# A nanobody at the strand edge of a toxin

Picture a glutamate on an exposed strand, its backbone free to pair with another chain and its charged side chain flanked by isoleucines. That residue sat in the middle of the site on our target, a toxin, and facing it was a 123-residue nanobody. Every structure and every effect on binding described here was computed, not measured.

The target sequence: MIKFEFDENKSRSNLEKHGIDFHTAQGLWNDSDLIEIPANTSDEPRYLVVGLLNGKHWSGVITYRGTNIRIISVRRSRKAEVSLYESA

The starting nanobody: QVQLVESGGGLVQAGGSLRLSCAASGRTSSINATAWFRQAPGKEREFVAAVFRGGAAVYADSVKGRFTISRDNAKNTVFLQMNSLKPEDTAVYYCAALLGSGRILPPGYMDYWGQGTQVTVSS

Numbering runs sequentially along each chain, without an antibody scheme. Our glutamate was target E36. The nanobody's CDR3 loop ran alongside it, with R103 and L105 hydrogen-bonding to it backbone to backbone. In CDR2, binder F52, A56 and V58 covered target I37 and the end of the chain, from L84 to A88. From the framework, binder F47 rested on target P38, and binder D61 hydrogen-bonded to target N40.

A script chose the swaps, all of them in the nanobody. Each trial was built on the current lead, the best design up to that point, and compared with it.

## CDR3 along the target's strand

We begin with Y109R and M110L in CDR3, which together came out ahead in the prediction. Binder Y109 had hydrogen-bonded to target Y64, whereas the arginine only grazed it, and position 110 had no lasting contact before or after. Binder R103 also lost a salt bridge to target D33. These contacts did not explain the gain, and neither swap could be credited alone. Both were carried forward in the current lead.

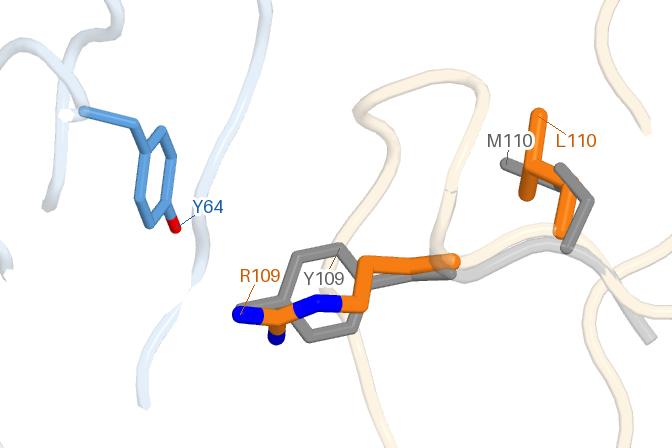
Y109R and M110L near target Y64, with old side chains in gray, new ones in orange and target residues in blue. Dashes in these pictures mark polar contacts in a single prediction; only those that persist from model to model count as bonds in the text.

Trial 2 combined F52Y in CDR2 with R103W in CDR3, and was expected to hurt badly. Binder F52 had lain against target L84 and A88. The arginine had hydrogen-bonded to the backbone of target D33 and Y85 while touching I35 and A88. After the swaps, the nanobody could not be placed reliably, so there were no new contacts to read.

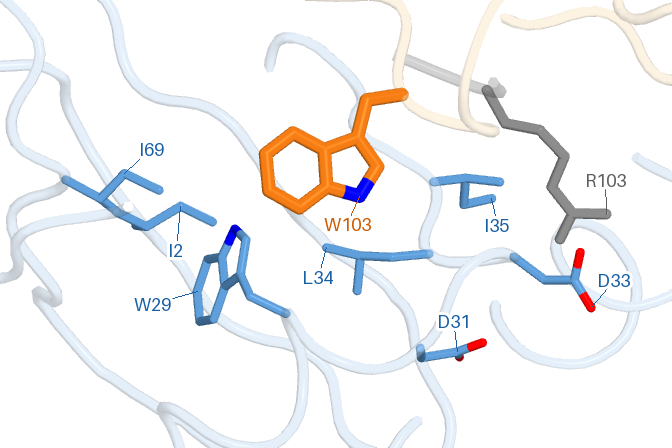
R103W with target residues including W29, D33, L34 and I35.

Trial 3 paired R103W with R109K and fell far behind in the prediction, again without a trustworthy pose. The lysine kept the positive charge at a position that had hardly met target Y64. Tryptophan was the more drastic change, replacing a flexible hydrogen-bond donor with a rigid double ring, though the trial did not separate the two.

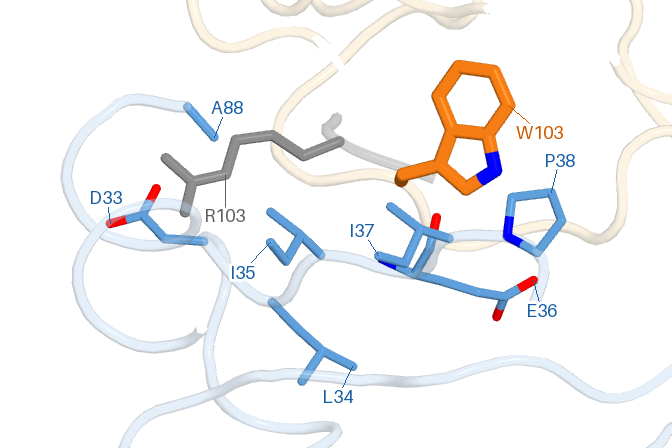
R103W with target D33 through P38, and A88.

R103L, tried alone in trial 4, was predicted to hurt a great deal. The leucine still touched target I35, and its backbone bonded to L34 and E36, but the hydrogen bonds to D33 and Y85 were gone. Binder A56 also lost its backbone bond to target S87 and its contact with A88, while binder R109 settled against target Y64. The likely lesson was that arginine tied two separate stretches of the target together, something a short, nonpolar side chain could not do.

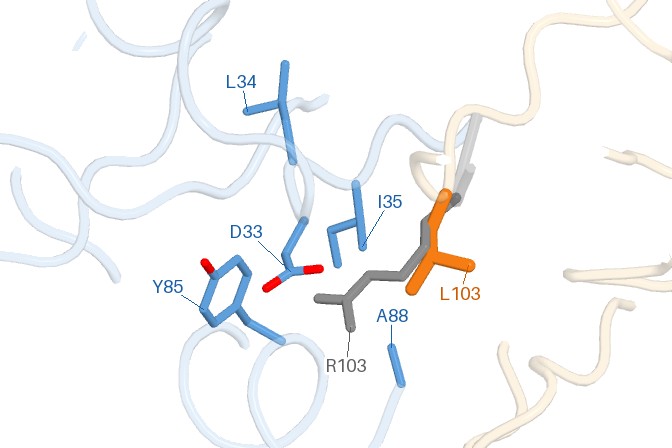
R103L with target D33, L34, I35, Y85 and A88.

## CDR2, CDR3 and the end of the target chain

In trial 5, F52M with I104F came out far behind in the prediction. A flexible chain replaced the binder's ring against target L84 and A88, and a ring replaced the isoleucine against target E36. No dependable complex emerged, and either swap could have been responsible.

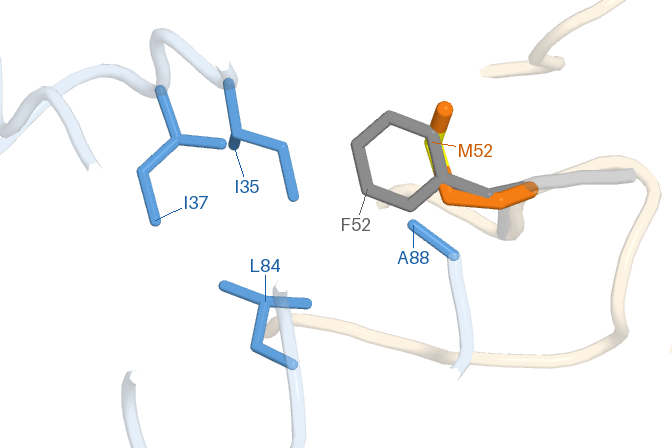
F52M, laid onto the earlier design's pose, with target I35, I37, L84 and A88.

G54A in CDR2 and L105P in CDR3 made up trial 6, and were expected to hurt severely. Binder G54 had only brushed target S87 and A88, while binder L105 had bonded to the backbone of target E36 and leaned on I37. The variant's position was left uncertain. Proline has no backbone NH to donate, so it may have disrupted the strand pairing, but the alanine could not be cleared.

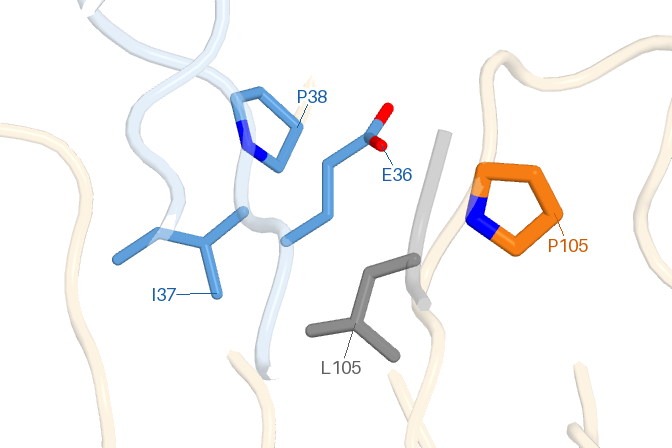
L105P, laid onto the earlier design's pose, with target E36, I37 and P38.

Trial 7 made the single swap G54N, and the prediction put it far behind. The glycine's slight contact with target S87 and A88 gave way to a complex that could not be modelled with confidence. So little contact did not account for so large a loss.

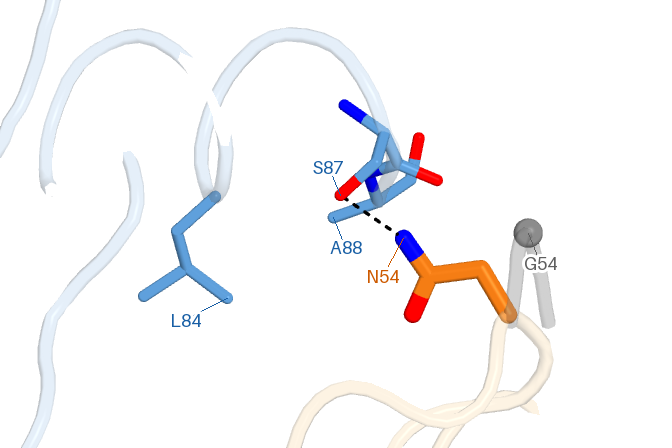
G54N with target L84, S87 and A88.

For trial 8, R103W with P106I, the prediction was a heavy loss. Binder P106 had nestled against target E36 and Y47, and replacing it removed a constraint on the CDR3 backbone. No convincing pose was found. Tryptophan at 103 had now met this result with different partners, which made it the common suspect, though it was never tested alone.

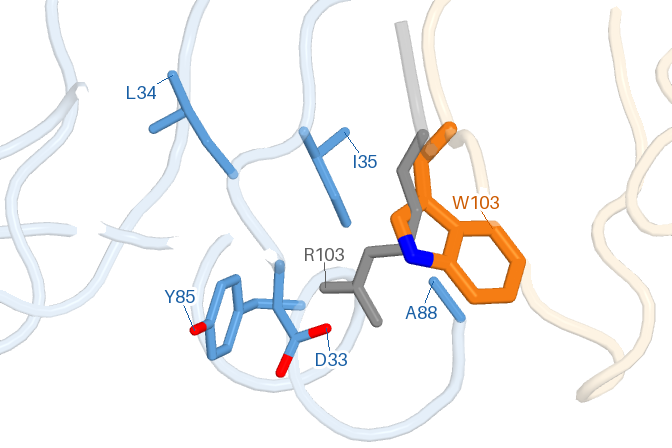
R103W with target D33, L34, I35, Y85 and A88.

Trial 9, A57T in CDR2, came out about level in the prediction. The alanine had made no steady contact, and the threonine just reached target L84. Binder R103 regained its salt bridge to target D33 with no evident benefit, suggesting that this charge pair was not the arginine's main contribution. The current lead stood.

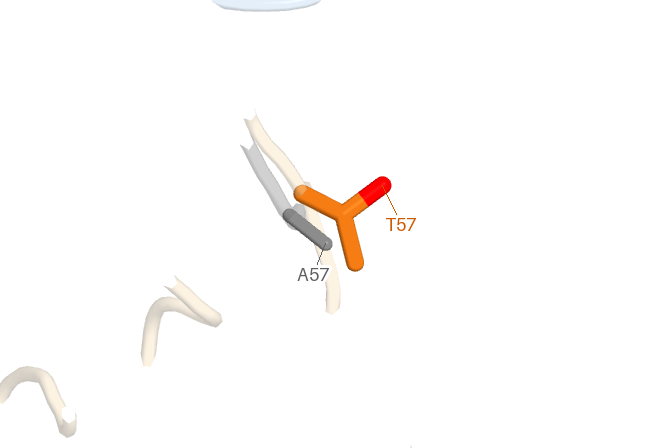
A57T, with no target residue close enough to be drawn.

G54Y and I104N, in trial 10, were expected to hurt. The tyrosine merely skimmed target S87, and the asparagine lay against target E36 as isoleucine had, adding no hydrogen bond. Binder F47 picked up target I37, but binder A56 lost its hold on target S87 and A88. A pose survived with tyrosine at 54, so bulk alone seemed a poor explanation for the earlier G54N result.

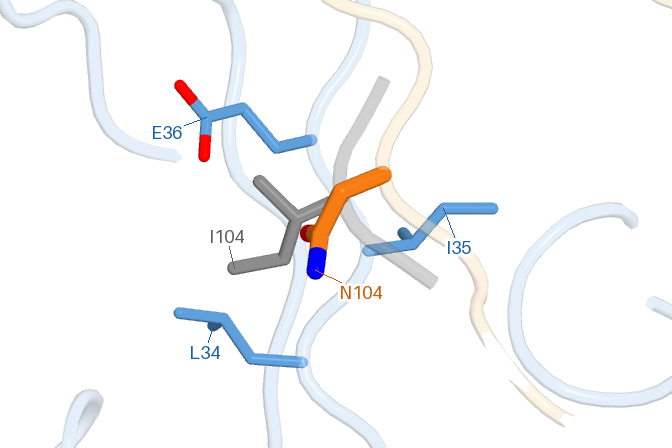
I104N with target L34, I35 and E36.

## Around target E36 and its neighbors

Trial 11 changed one CDR3 residue, I104S, and came out ahead in the prediction. Isoleucine had simply pressed against target E36, whereas serine hydrogen-bonded to it. A small hydroxyl plausibly suited an acidic neighbor better than a hydrocarbon did. This design became the current lead, and in it binder R109 also formed a salt bridge to target E36.

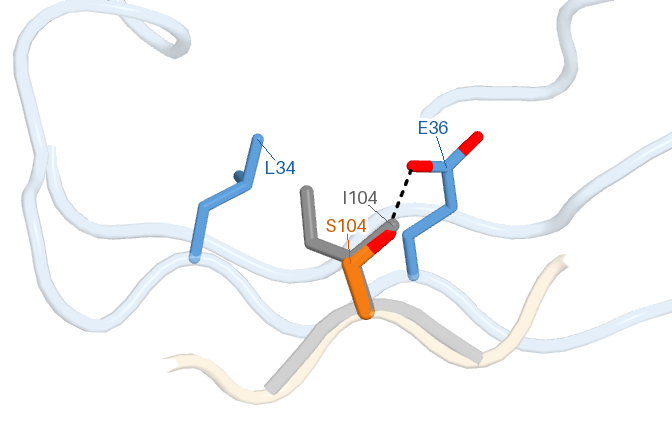
I104S with target L34 and E36.

In trial 12, R103L and R109V were predicted to hurt greatly. The leucine kept target I35 and the backbone bond to E36, but again gave up the bonds to D33 and Y85. The valine could not replace the salt bridge to E36. Binder F47 gained a backbone hydrogen bond to target N40, while binder D61 and L105 lost their packing with target N40 and I37, respectively. Since R103L had been costly alone, this said little about position 109.

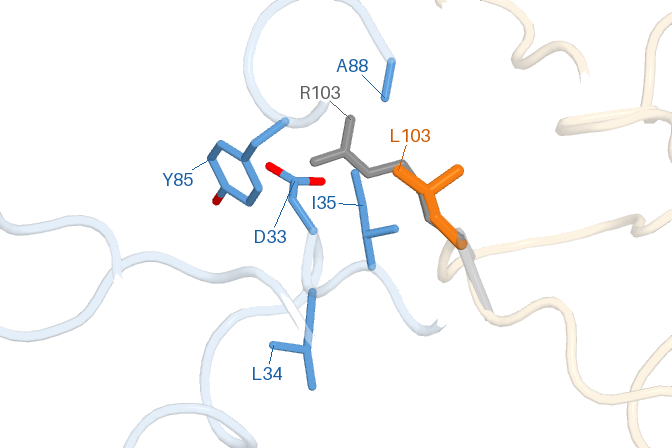
R103L with target D33, L34, I35, Y85 and A88.

S104G with P106F, trial 13, landed behind in the prediction. Glycine lost the hydrogen bond to target E36 and scarcely touched it. The phenylalanine kept proline's contacts with target E36 and Y47 and extended to Y64. Losing the serine may have outweighed that extra reach, but the ring's own effect was unknown.

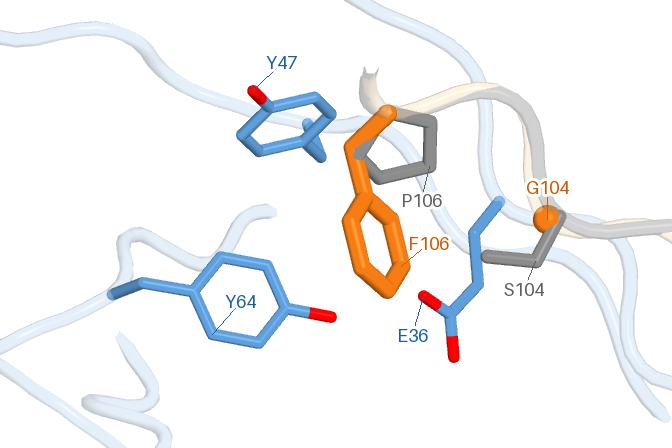
P106F and S104G with target E36, Y47 and Y64.

Trial 14 tested L105Y alone, and it was expected to hurt badly. Leucine had held the backbone of target E36 with its side chain against I37, but with tyrosine there was no credible placement. A long, rigid ring may have been a poor fit so close to the paired backbones.

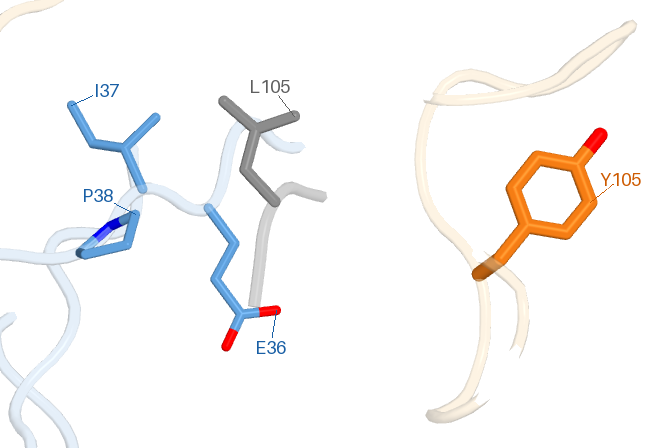
L105Y, laid onto the earlier design's pose, with target E36, I37 and P38.

A56L in CDR2 and R103I in CDR3 left trial 15 far behind in the prediction. Binder A56 had sat against target S87 and A88, where leucine would need more room, and isoleucine had no way to make arginine's side-chain hydrogen bonds. With the pose unresolved, the blame could not be divided.

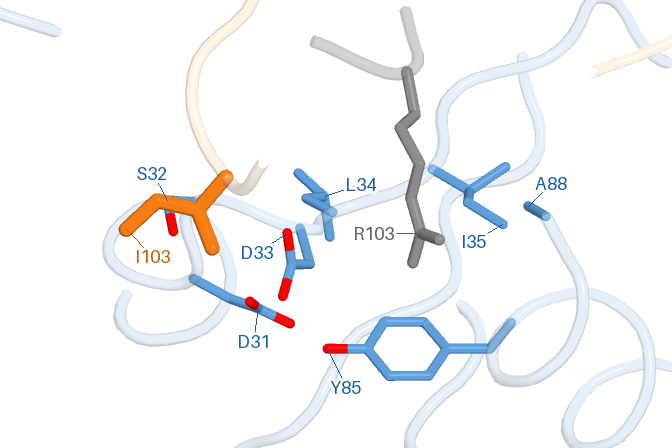
R103I, laid onto the earlier design's pose, with target residues including D33, I35, Y85 and A88.

Trial 16 joined R103I to S104T, for another large predicted loss. Threonine retained a hydroxyl at the position that had bonded to target E36, but no reliable complex showed whether it was used. The arginine's links to target D33 and Y85 were being removed at the same time, so threonine could not be judged separately.

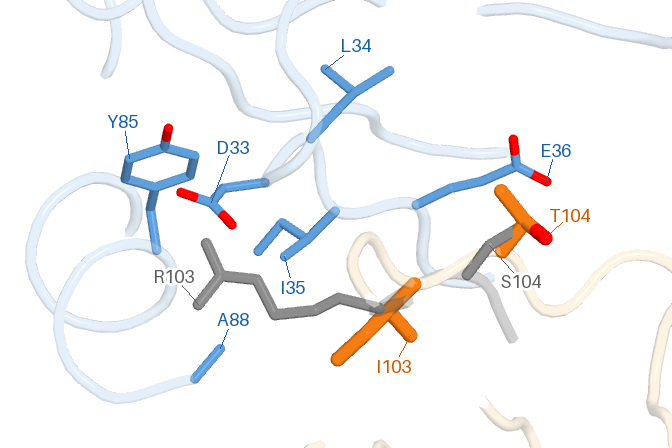
R103I and S104T with target D33 through E36, Y85 and A88.

F52M and L105I, in trial 17, came out far behind in the prediction. The methionine kept target A88 but lost L84, and the isoleucine preserved both the backbone bond to target E36 and the contact with I37. Such modest changes hardly explained the result. Side-chain shape may have mattered at either position, even with hydrophobic character conserved.

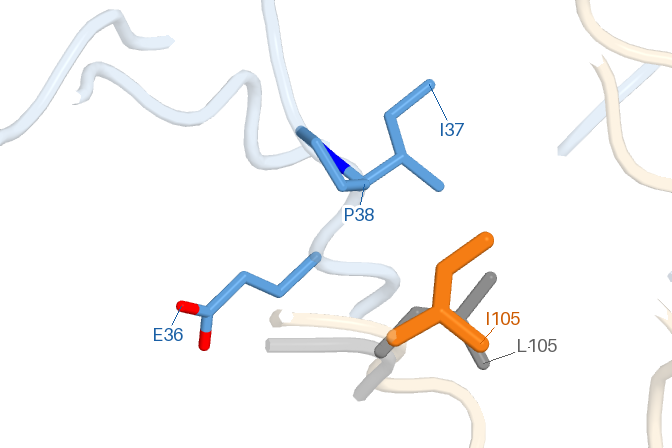
L105I with target E36, I37 and P38.

On its own, S104N was expected to hurt considerably in trial 18. The asparagine touched target E36 without making serine's hydrogen bond, echoing its behavior in trial 10. Polarity was apparently not enough: the donor also had to sit at the right distance and angle.

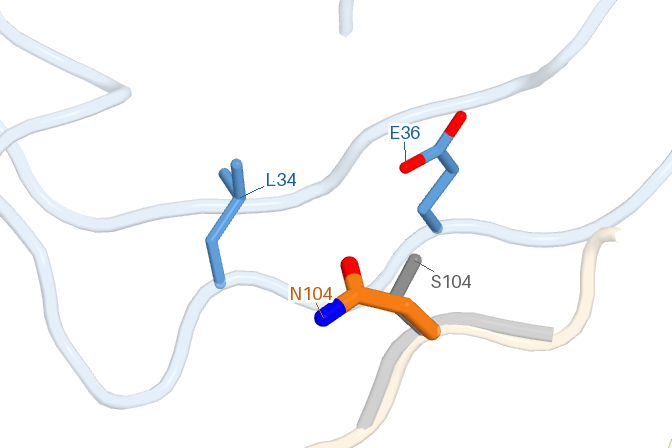
S104N with target L34 and E36.

Trial 19 combined G54S in CDR2 with P106Y in CDR3, and came out ahead in the prediction. Where glycine had made only glancing contact, serine hydrogen-bonded to the backbone of target S87 and rested against A88. The tyrosine gave up proline's contact with target E36 and lay against both Y47 and Y64, an aromatic patch that could well suit a ring.

Nearby, binder R103 gained a hydrogen bond to the backbone of target A88, binder S104 drew against target E36, and binder F52 exchanged target L84 for I35. Neither swap was isolated, so the credit was shared, and both were kept.

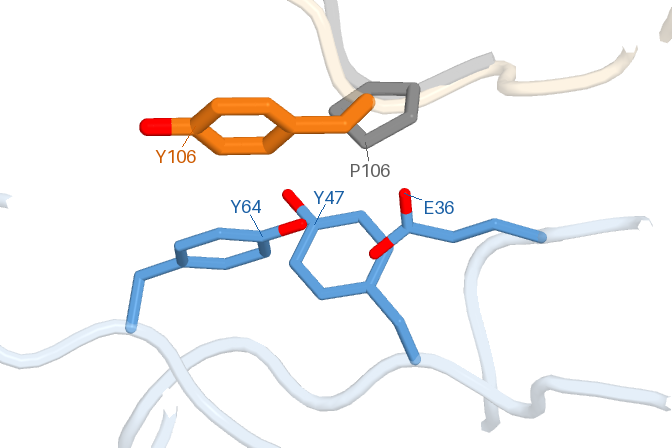
P106Y with target E36, Y47 and Y64.

## The whole interface

That design was the best overall. It carried G54S, I104S, P106Y, Y109R and M110L, had a confidently modelled interface, and finished far ahead of the start in the prediction.

The final nanobody: QVQLVESGGGLVQAGGSLRLSCAASGRTSSINATAWFRQAPGKEREFVAAVFRSGAAVYADSVKGRFTISRDNAKNTVFLQMNSLKPEDTAVYYCAALLGSGRSLYPGRLDYWGQGTQVTVSS

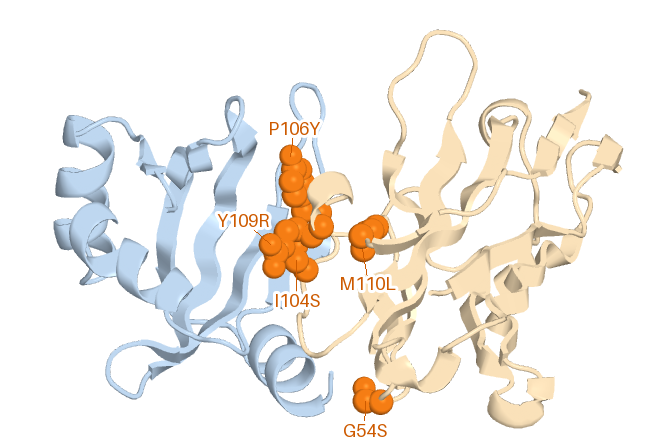
The whole final complex, with the target in pale blue, the binder in pale orange and side chains that differ from the start as orange spheres.

So what does this target want from a binder? The predictions favored a CDR3 paired with the backbone of target E36 through positions 103 and 105. They favored arginine at 103, reaching the backbone of target D33, Y85 and A88, serine at 104 to hydrogen-bond to E36, and leucine at 105 against target I37 and P38.

On either side, the predictions favored tyrosine at binder 106 against target Y47 and Y64, together with serine at binder 54 for the backbone of target S87. The favored design also retained binder F52, A56 and V58 as a nonpolar surface against the target's strand and chain end. Its framework residues F47 and D61 still met target P38 and N40, though their importance was untested. Binder R109 and L110 had no steady contact in the final model.

The predictions argued most clearly against leucine at binder 103, asparagine at 54 or 104, and tyrosine at 105, each of which did badly alone. On evidence from paired swaps only, they also disfavored tryptophan or isoleucine at 103, proline or isoleucine at 105, and replacing the phenylalanine at 52.